User: The target is an ASCH domain-containing protein, with this sequence: MNEIFFPSQYKKALVTGAKNTTIRIGNERGKYAIGKTYSAKSYTGRDWNLRVKILKITQTTLGGLLQYGIPKRSIETIQKKENIALNEKVELVRFETQSS

The starting binder is this nanobody: EVQLVESGGGLVQPGGSLRLSCAASGFTFSDYLMSWVRQAPGKGLEWIGRINTGGGADYNPSLKSLVTISRDNSKNTLYLQMNSLRAEDTATYYCAREGLFYNGRDYAWDFAIDYWGQGTTVTVSS

This is the structural model for those sequences.
Amino acid sequence: MNEIFFPSQYKKALVTGAKNTTIRIGNERGKYAIGKTYSAKSYTGRDWNLRVKILKITQTTLGGLLQYGIPKRSIETIQKKENIALNEKVELVRFETQSS
Amino acid sequence: EVQLVESGGGLVQPGGSLRLSCAASGFTFSDYLMSWVRQAPGKGLEWIGRINTGGGADYNPSLKSLVTISRDNSKNTLYLQMNSLRAEDTATYYCAREGLFYNGRDYAWDFAIDYWGQGTTVTVSS
Repeated sequence: MNEIFFPSQYKKALVTGAKNTTIRIGNERGKYAIGKTYSAKSYTGRDWNLRVKILKITQTTLGGLLQYGIPKRSIETIQKKENIALNEKVELVRFETQSS
Repeated sequence: EVQLVESGGGLVQPGGSLRLSCAASGFTFSDYLMSWVRQAPGKGLEWIGRINTGGGADYNPSLKSLVTISRDNSKNTLYLQMNSLRAEDTATYYCAREGLFYNGRDYAWDFAIDYWGQGTTVTVSS
């Protein structure tokens, strides 16, 4: 069983479905597969008994996220914080929380 | 100062339709992802959907057939169209802005709600 980790404060947003997207860059790319279900855990290892299914992974560049409706302001924030170029490879990961 | 003001709530009969509006100010509306969220009396929050800057929307699968989210960037307005309303759709409906957040691990980034409107109440009743 493979896992996906989130900050502890996201548990409620995952349960409500509001948290269904993540952007992965560098070594965080390539960890997930479309159609596969993962156990959602906190970064402290706590098992929330919560599963997420990967629905779509868009392979693009940081600048290319604009074509997928990601705000330019958000792209600029990531570029500045991570100190990376607009041609850096990124993944836009779409998922859904599976209710029991 | 960010402000989100919902309007268009009220009483509607079962099977009816209603369009809610959210007037946005204090930020560049066209630069942000926006969401609708609802809360039925005595219940927790339920996310309805999110619309990206280009007008593409993602929906809560359980509500997808009942709702349509749209935006008019020239009017700084977010919309929620609701159809075939049922008593269980009685709730306060909130407009919300989504901001970008660091996931807490390098190279991982997330969207999450950073500002909420005050809500508009929809009552579905005979």

What is the site like?

Expert: It spans helices, strands and loops, mixing hydrophobic target residues such as Pro71 and Ile78 with charged ones such as Lys19 and Glu82. Numbering is sequential along each chain, with no antibody scheme. The structures, and every verdict on a mutation's effect on binding, are computed rather than measured. Each variant is compared with the reference, the best design so far.

User: What happens with Y107W, W109M and D110Y in CDR3?

Expert: Binder Tyr107 and Trp109 form backbone hydrogen bonds with target Ile25 and Ile23, respectively. The tryptophan also lies against target Thr77, Ile78, Lys81 and Glu82, while binder Asp110 salt-bridges target Lys19. The combination is predicted to destabilize the complex greatly. No reliable pose emerges, and the blame cannot be divided among the mutations.

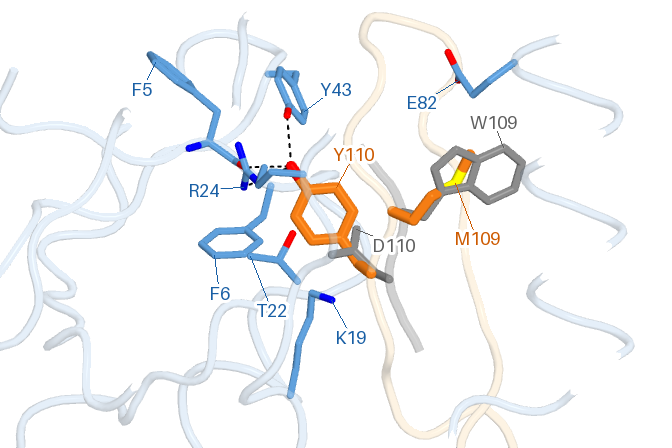
W109M and D110Y near target Lys19, Thr22 and Glu82, with old side chains gray, new ones orange and target residues blue. Each close-up shows one of several predicted models, with close polar atoms joined by dashes; the text counts only contacts that most of the models share.

User: What about L100Y?

Expert: Leu100, in CDR3, rests on the target helix at Ser74, Thr77 and Ile78. Tyrosine is predicted to weaken binding sharply. It touches target Ile70, Pro71 and Ser74, and binder Phe111 loses contact with that proline. The larger ring probably intrudes on its neighbor's space.

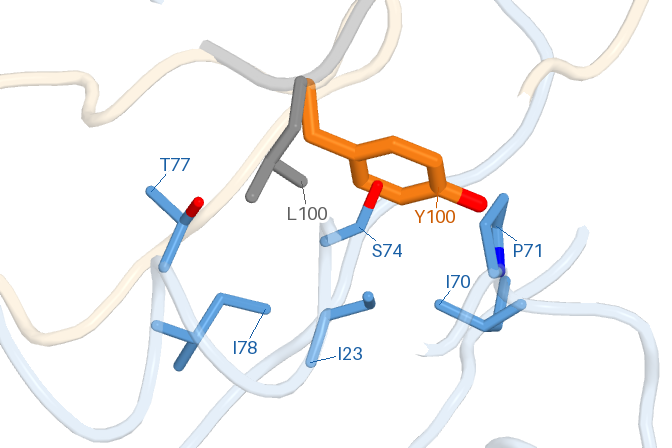
L100Y beside target Ile70, Pro71, Ser74, Thr77 and Ile78.

User: And D31A, N103L and Y107V together?

Expert: Asp31 in CDR1 salt-bridges target Arg73. In CDR3, Asn103 touches target Pro7 and Tyr43, and Tyr107 meets target Ile25, Glu28 and Glu82. This variant is predicted to be very damaging. Its placement is too uncertain for contacts to explain why.

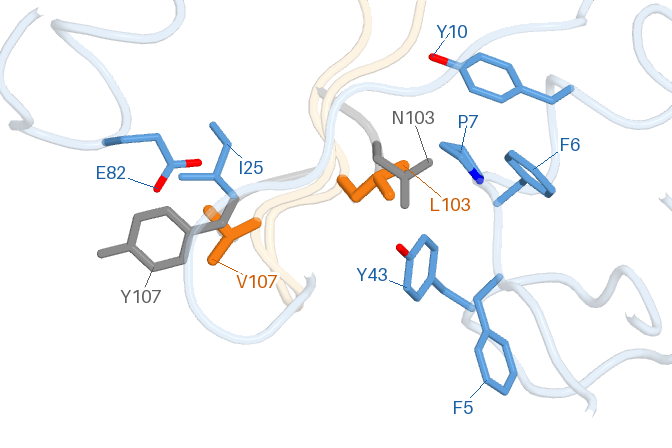
Y107V and N103L near target Pro7, Ile25, Tyr43 and Glu82.

User: How do D31Y, D106R and A108W fare?

Expert: Binder Asp31 pairs with target Arg73. In CDR3, Asp106 sits near the like-charged target Glu82, and Ala108 touches target Arg24. The set is predicted to impair binding. Binder Arg106 gains a salt bridge to target Glu82, and binder Trp108 spreads over target Phe5, Arg24, Glu28 and Tyr43, but the new tyrosine only leans on target Arg73. The lost charge pair or the added bulk may outweigh those gains.

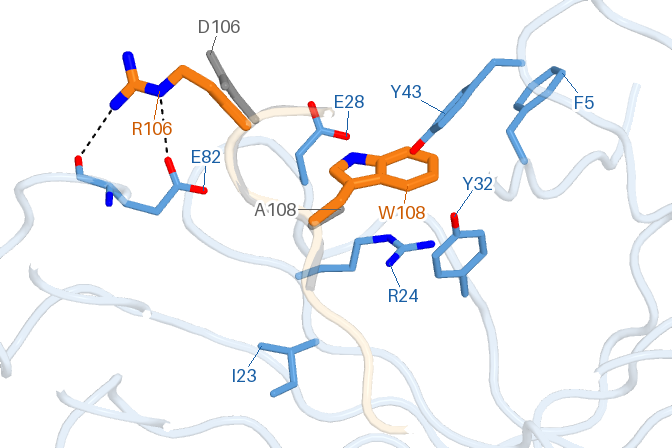
A108W and D106R with target Phe5, Arg24, Glu28, Tyr43 and Glu82.

User: What does adding a hydroxyl through F111Y do?

Expert: Phe111 in CDR3 nestles against target Ile70, Pro71 and Ser74. The mutation is predicted to be harmful. Tyrosine keeps the isoleucine contact and hydrogen-bonds to the serine, but leaves the proline. This largely nonpolar patch seems to prefer a plain ring.

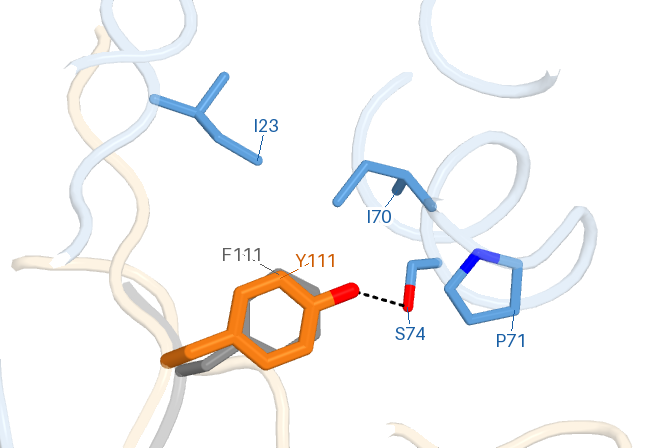
F111Y beside target Ile70, Pro71 and Ser74.

User: What about W109N?

Expert: Besides covering the target helix, binder Trp109 hydrogen-bonds to target Glu82 and, through its backbone, to target Thr22 and Ile23. Asparagine is predicted to impair binding severely. The model settles on no dependable arrangement; plausibly a small polar group cannot fill the space between strand and helix.

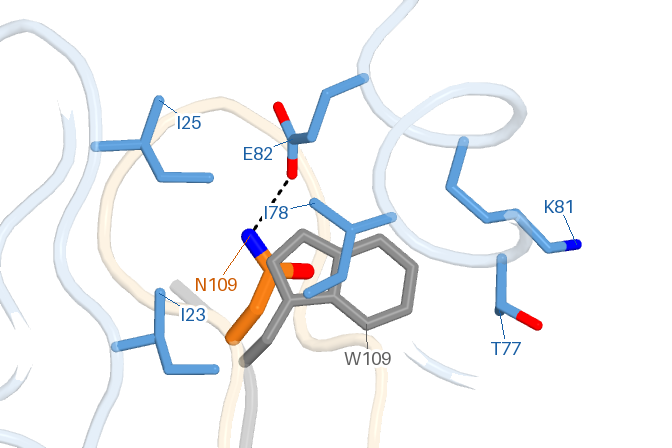
W109N among target Ile23, Thr77, Ile78, Lys81 and Glu82.

User: And D110M?

Expert: Binder Asp110 hydrogen-bonds to target Tyr10 and Thr22 and pairs with target Lys19. Methionine is predicted to destabilize the complex markedly. It touches target Phe6, Tyr10, Thr22 and Phe95 without those polar bonds, and binder Arg50 loses its hydrogen bonds to target Ala18 and Asn20. Hydrophobic contact apparently cannot replace the carboxylate's network.

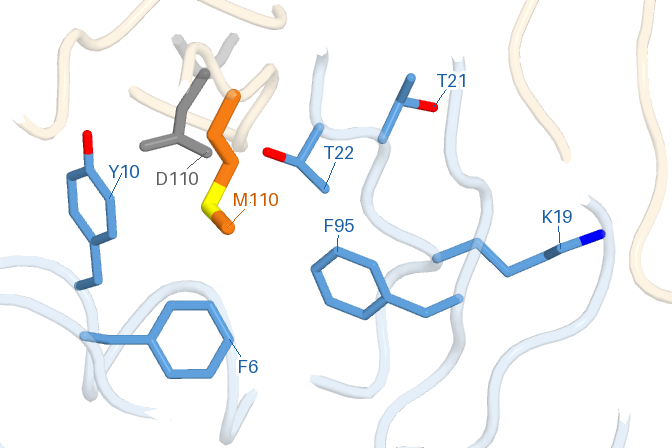
D110M with target Phe6, Tyr10, Lys19, Thr22 and Phe95.

User: What comes of T53Y, R105L and W109Y?

Expert: Thr53 in CDR2 hydrogen-bonds to target Gly69 and touches target Pro71. In CDR3, Arg105 salt-bridges target Glu28 and touches target Tyr43, while Trp109 spans strand and helix. Together the mutations are predicted to weaken binding. Binder Tyr53 finds no lasting partner, and the leucine keeps only target Tyr43. Binder Tyr109 preserves hydrogen bonds to target Ile23 and Glu82, so the cost may lie elsewhere, though no mutation is isolated.

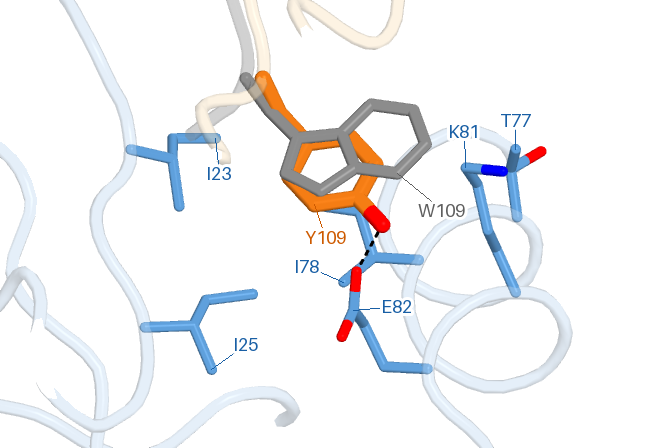
W109Y among target Ile23, Ile25, Ile78, Lys81 and Glu82.

User: How does N103I do?

Expert: Binder Asn103 lies against target Pro7 and hydrogen-bonds to target Tyr43. Isoleucine is predicted to be very harmful. It touches both residues and target Tyr10, but its side chain cannot hydrogen-bond. That suggests polarity matters here, consistent with the earlier variant containing N103L.

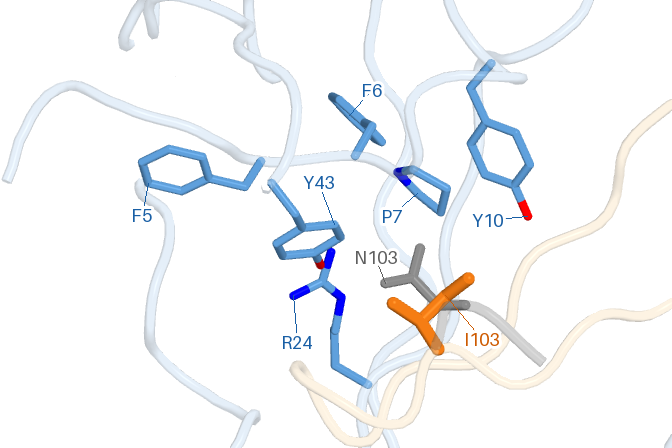
N103I near target Pro7, Tyr10 and Tyr43.

User: What about Y107E?

Expert: Binder Tyr107 contacts target Ile25, Glu28 and Glu82, with backbone hydrogen bonds to the first and last. Glutamate is predicted to be tolerated, leaving the reference unchanged. It only grazes the target, while binder Asp106 gains contact with target Glu28. The ring appears dispensable, though the contacts do not explain why an acid costs so little among acids.

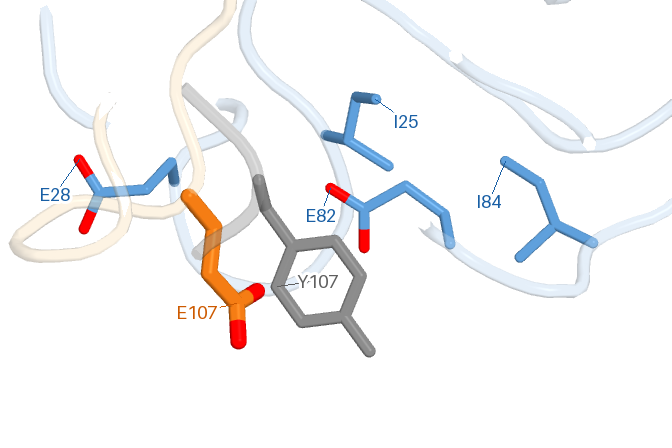
Y107E beside target Ile25, Glu28 and Glu82.

User: And the opposite charge, Y107R?

Expert: This replaces the same tyrosine against target Ile25, Glu28 and Glu82. Arginine is predicted to strengthen binding, and this variant becomes the reference. It stays against target Ile25 and salt-bridges target Glu82. Complementary charge probably explains the gain, even though binder Asp31 loses its bridge to target Arg73.

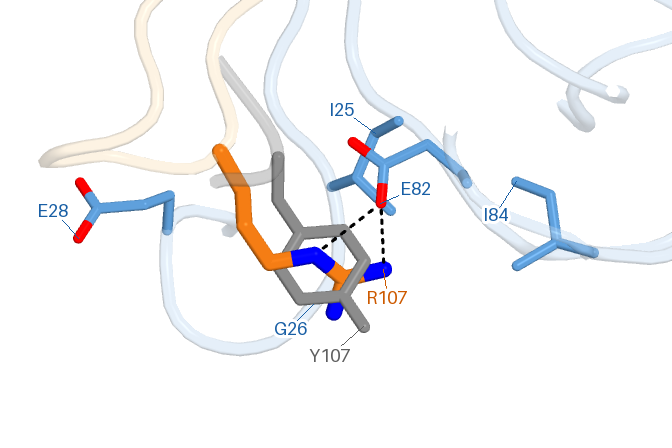
Y107R beside target Ile25, Glu28 and Glu82.

User: What do L33I, D106R and F111L do?

Expert: Leu33 in CDR1 touches target Pro71, binder Asp106 now contacts target Glu28 and Tyr43, and binder Phe111 covers target Ile70, Pro71 and Ser74. The trio is predicted to destabilize the complex. Isoleucine keeps the proline contact, arginine merely brushes target Glu28, and binder Leu111 shifts to target Lys19 and Thr21. Binder Arg107 also trades target Glu82 for Glu88. Vacating the phenylalanine's patch may contribute, but the effects cannot be separated.

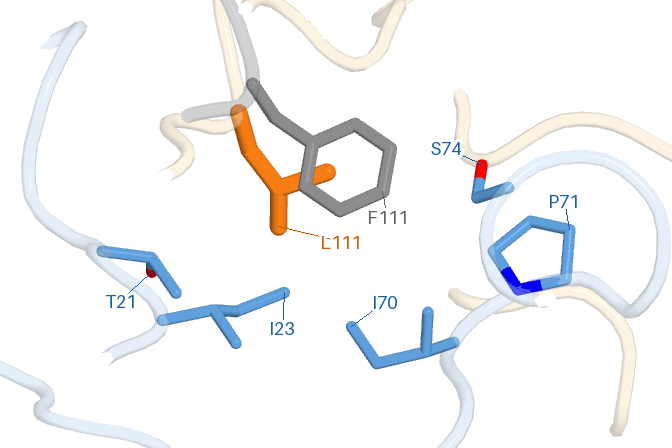
F111L with target Thr21, Ile70, Pro71 and Ser74.

User: How about T53V, Y102G and D106S?

Expert: In the reference, binder Thr53 touches target Pro71, and CDR3's Tyr102 scarcely reaches target Glu82. Binder Asp106 hydrogen-bonds to target Tyr43 beside target Glu28. This set is predicted to improve binding, and all three mutations join Y107R in the reference. Valine rests on target Gly69 and Pro71, glycine makes no consistent contact, and serine keeps the hydrogen bond without a negative charge next to the glutamate. Relief of that repulsion is a plausible reason, although no single mutation can take the credit.

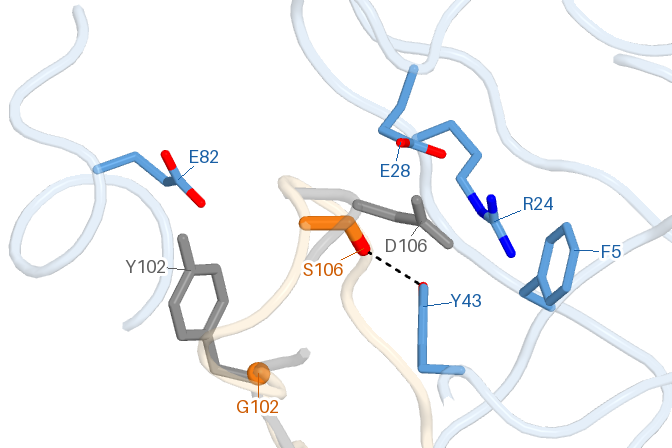
D106S and Y102G near target Glu28, Tyr43 and Glu82.

User: What is the effect of A112L?

Expert: Ala112 in CDR3 touches target Tyr10. Leucine is predicted to stabilize the complex and is carried forward. It lies on the same ring, while binder Asp110 regains a hydrogen bond to that tyrosine, lost in the previous variant, and framework Leu45 reaches target Thr16 in place of framework Trp47. A larger nonpolar side chain probably covers and steadies the ring better.

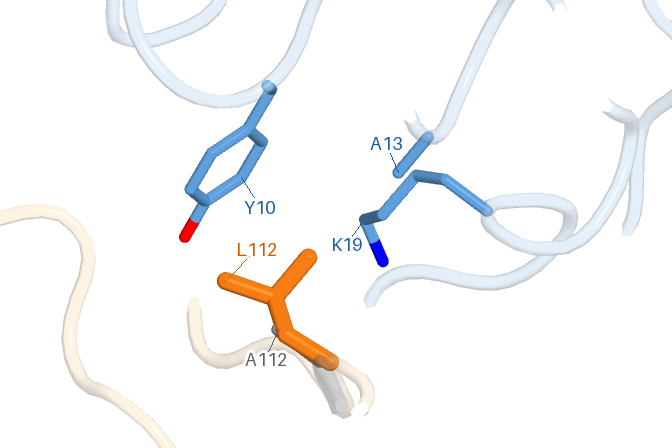
A112L beside target Tyr10, Ala13 and Lys19.

User: And R105N?

Expert: Binder Arg105 now touches only target Tyr43. The swap is predicted to be harmless, with no clear gain, so the reference keeps arginine. Asparagine holds the same contact, and binder Tyr32 gains a hydrogen bond to target Arg73. A positive charge seems unnecessary here.

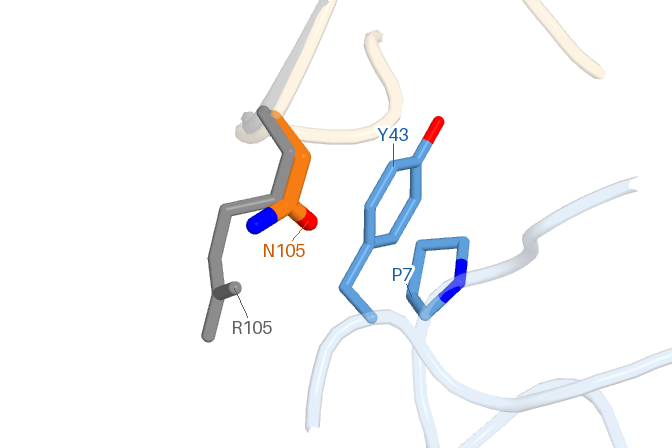
R105N near target Pro7 and Tyr43.

User: What about R50Q?

Expert: Arg50 in CDR2 hydrogen-bonds to target Asn20 and the backbone of target Ala18. Glutamine is predicted to weaken binding. It only skims target Asn20 and Thr21, probably being too short to make the same bonds.

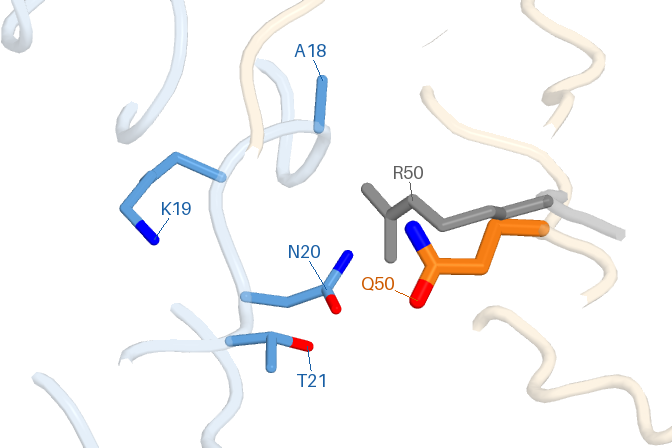
R50Q with target Ala18, Asn20 and Thr21.

User: How does L112G fare?

Expert: Binder Leu112 rests on target Tyr10. Removing its side chain is predicted to be highly damaging. Glycine hardly reaches the ring, binder Asp110 loses its hydrogen bond to it, and framework Leu45 parts from target Thr16. This mirrors A112L and suggests that nonpolar bulk here supports neighboring contacts.

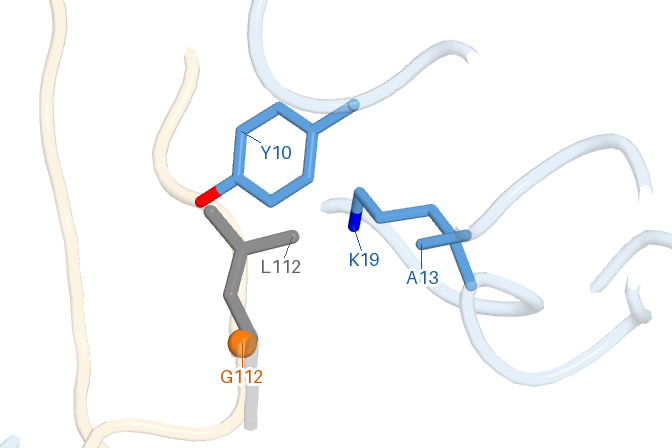
L112G beside target Tyr10, Ala13 and Lys19.

User: Which design is best overall?

Expert: The one carrying T53V, Y102G, D106S, Y107R and A112L, a combination predicted to strengthen binding greatly over the start. Its sequence is: EVQLVESGGGLVQPGGSLRLSCAASGFTFSDYLMSWVRQAPGKGLEWIGRINVGGGADYNPSLKSLVTISRDNSKNTLYLQMNSLRAEDTATYYCAREGLFGNGRSRAWDFLIDYWGQGTTVTVSS

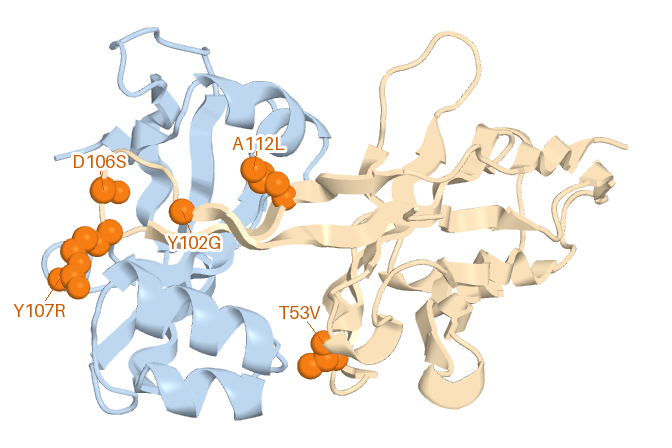
The whole final complex, with the target pale blue, the binder pale orange and side chains that differ from the start as orange spheres.

User: What does this target want from a binder?

Expert: The predictions favor an interface carried mainly by CDR3. Its hydrophobic side needs a close fit: binder Trp109 between strand and helix, Leu100 on that helix, Phe111 against target Pro71, and binder Leu112 on target Tyr10.

Its polar side needs matched partners: binder Asp110 for target Lys19 and Thr22, binder Asn103 for target Tyr43, binder Arg107 for target Glu82, and CDR2's Arg50 for target Ala18 and Asn20. Binder Val53, Gly102 and Ser106 are favored as a group, while position 105 accepts arginine or asparagine.

The predictions argue against small side chains at binder positions 109 and 112, tyrosine at 100 or 111, shortening Arg50, and hydrophobic replacements at 103 or 110. Touching more of the target does not reliably make up for a lost hydrogen bond or salt bridge.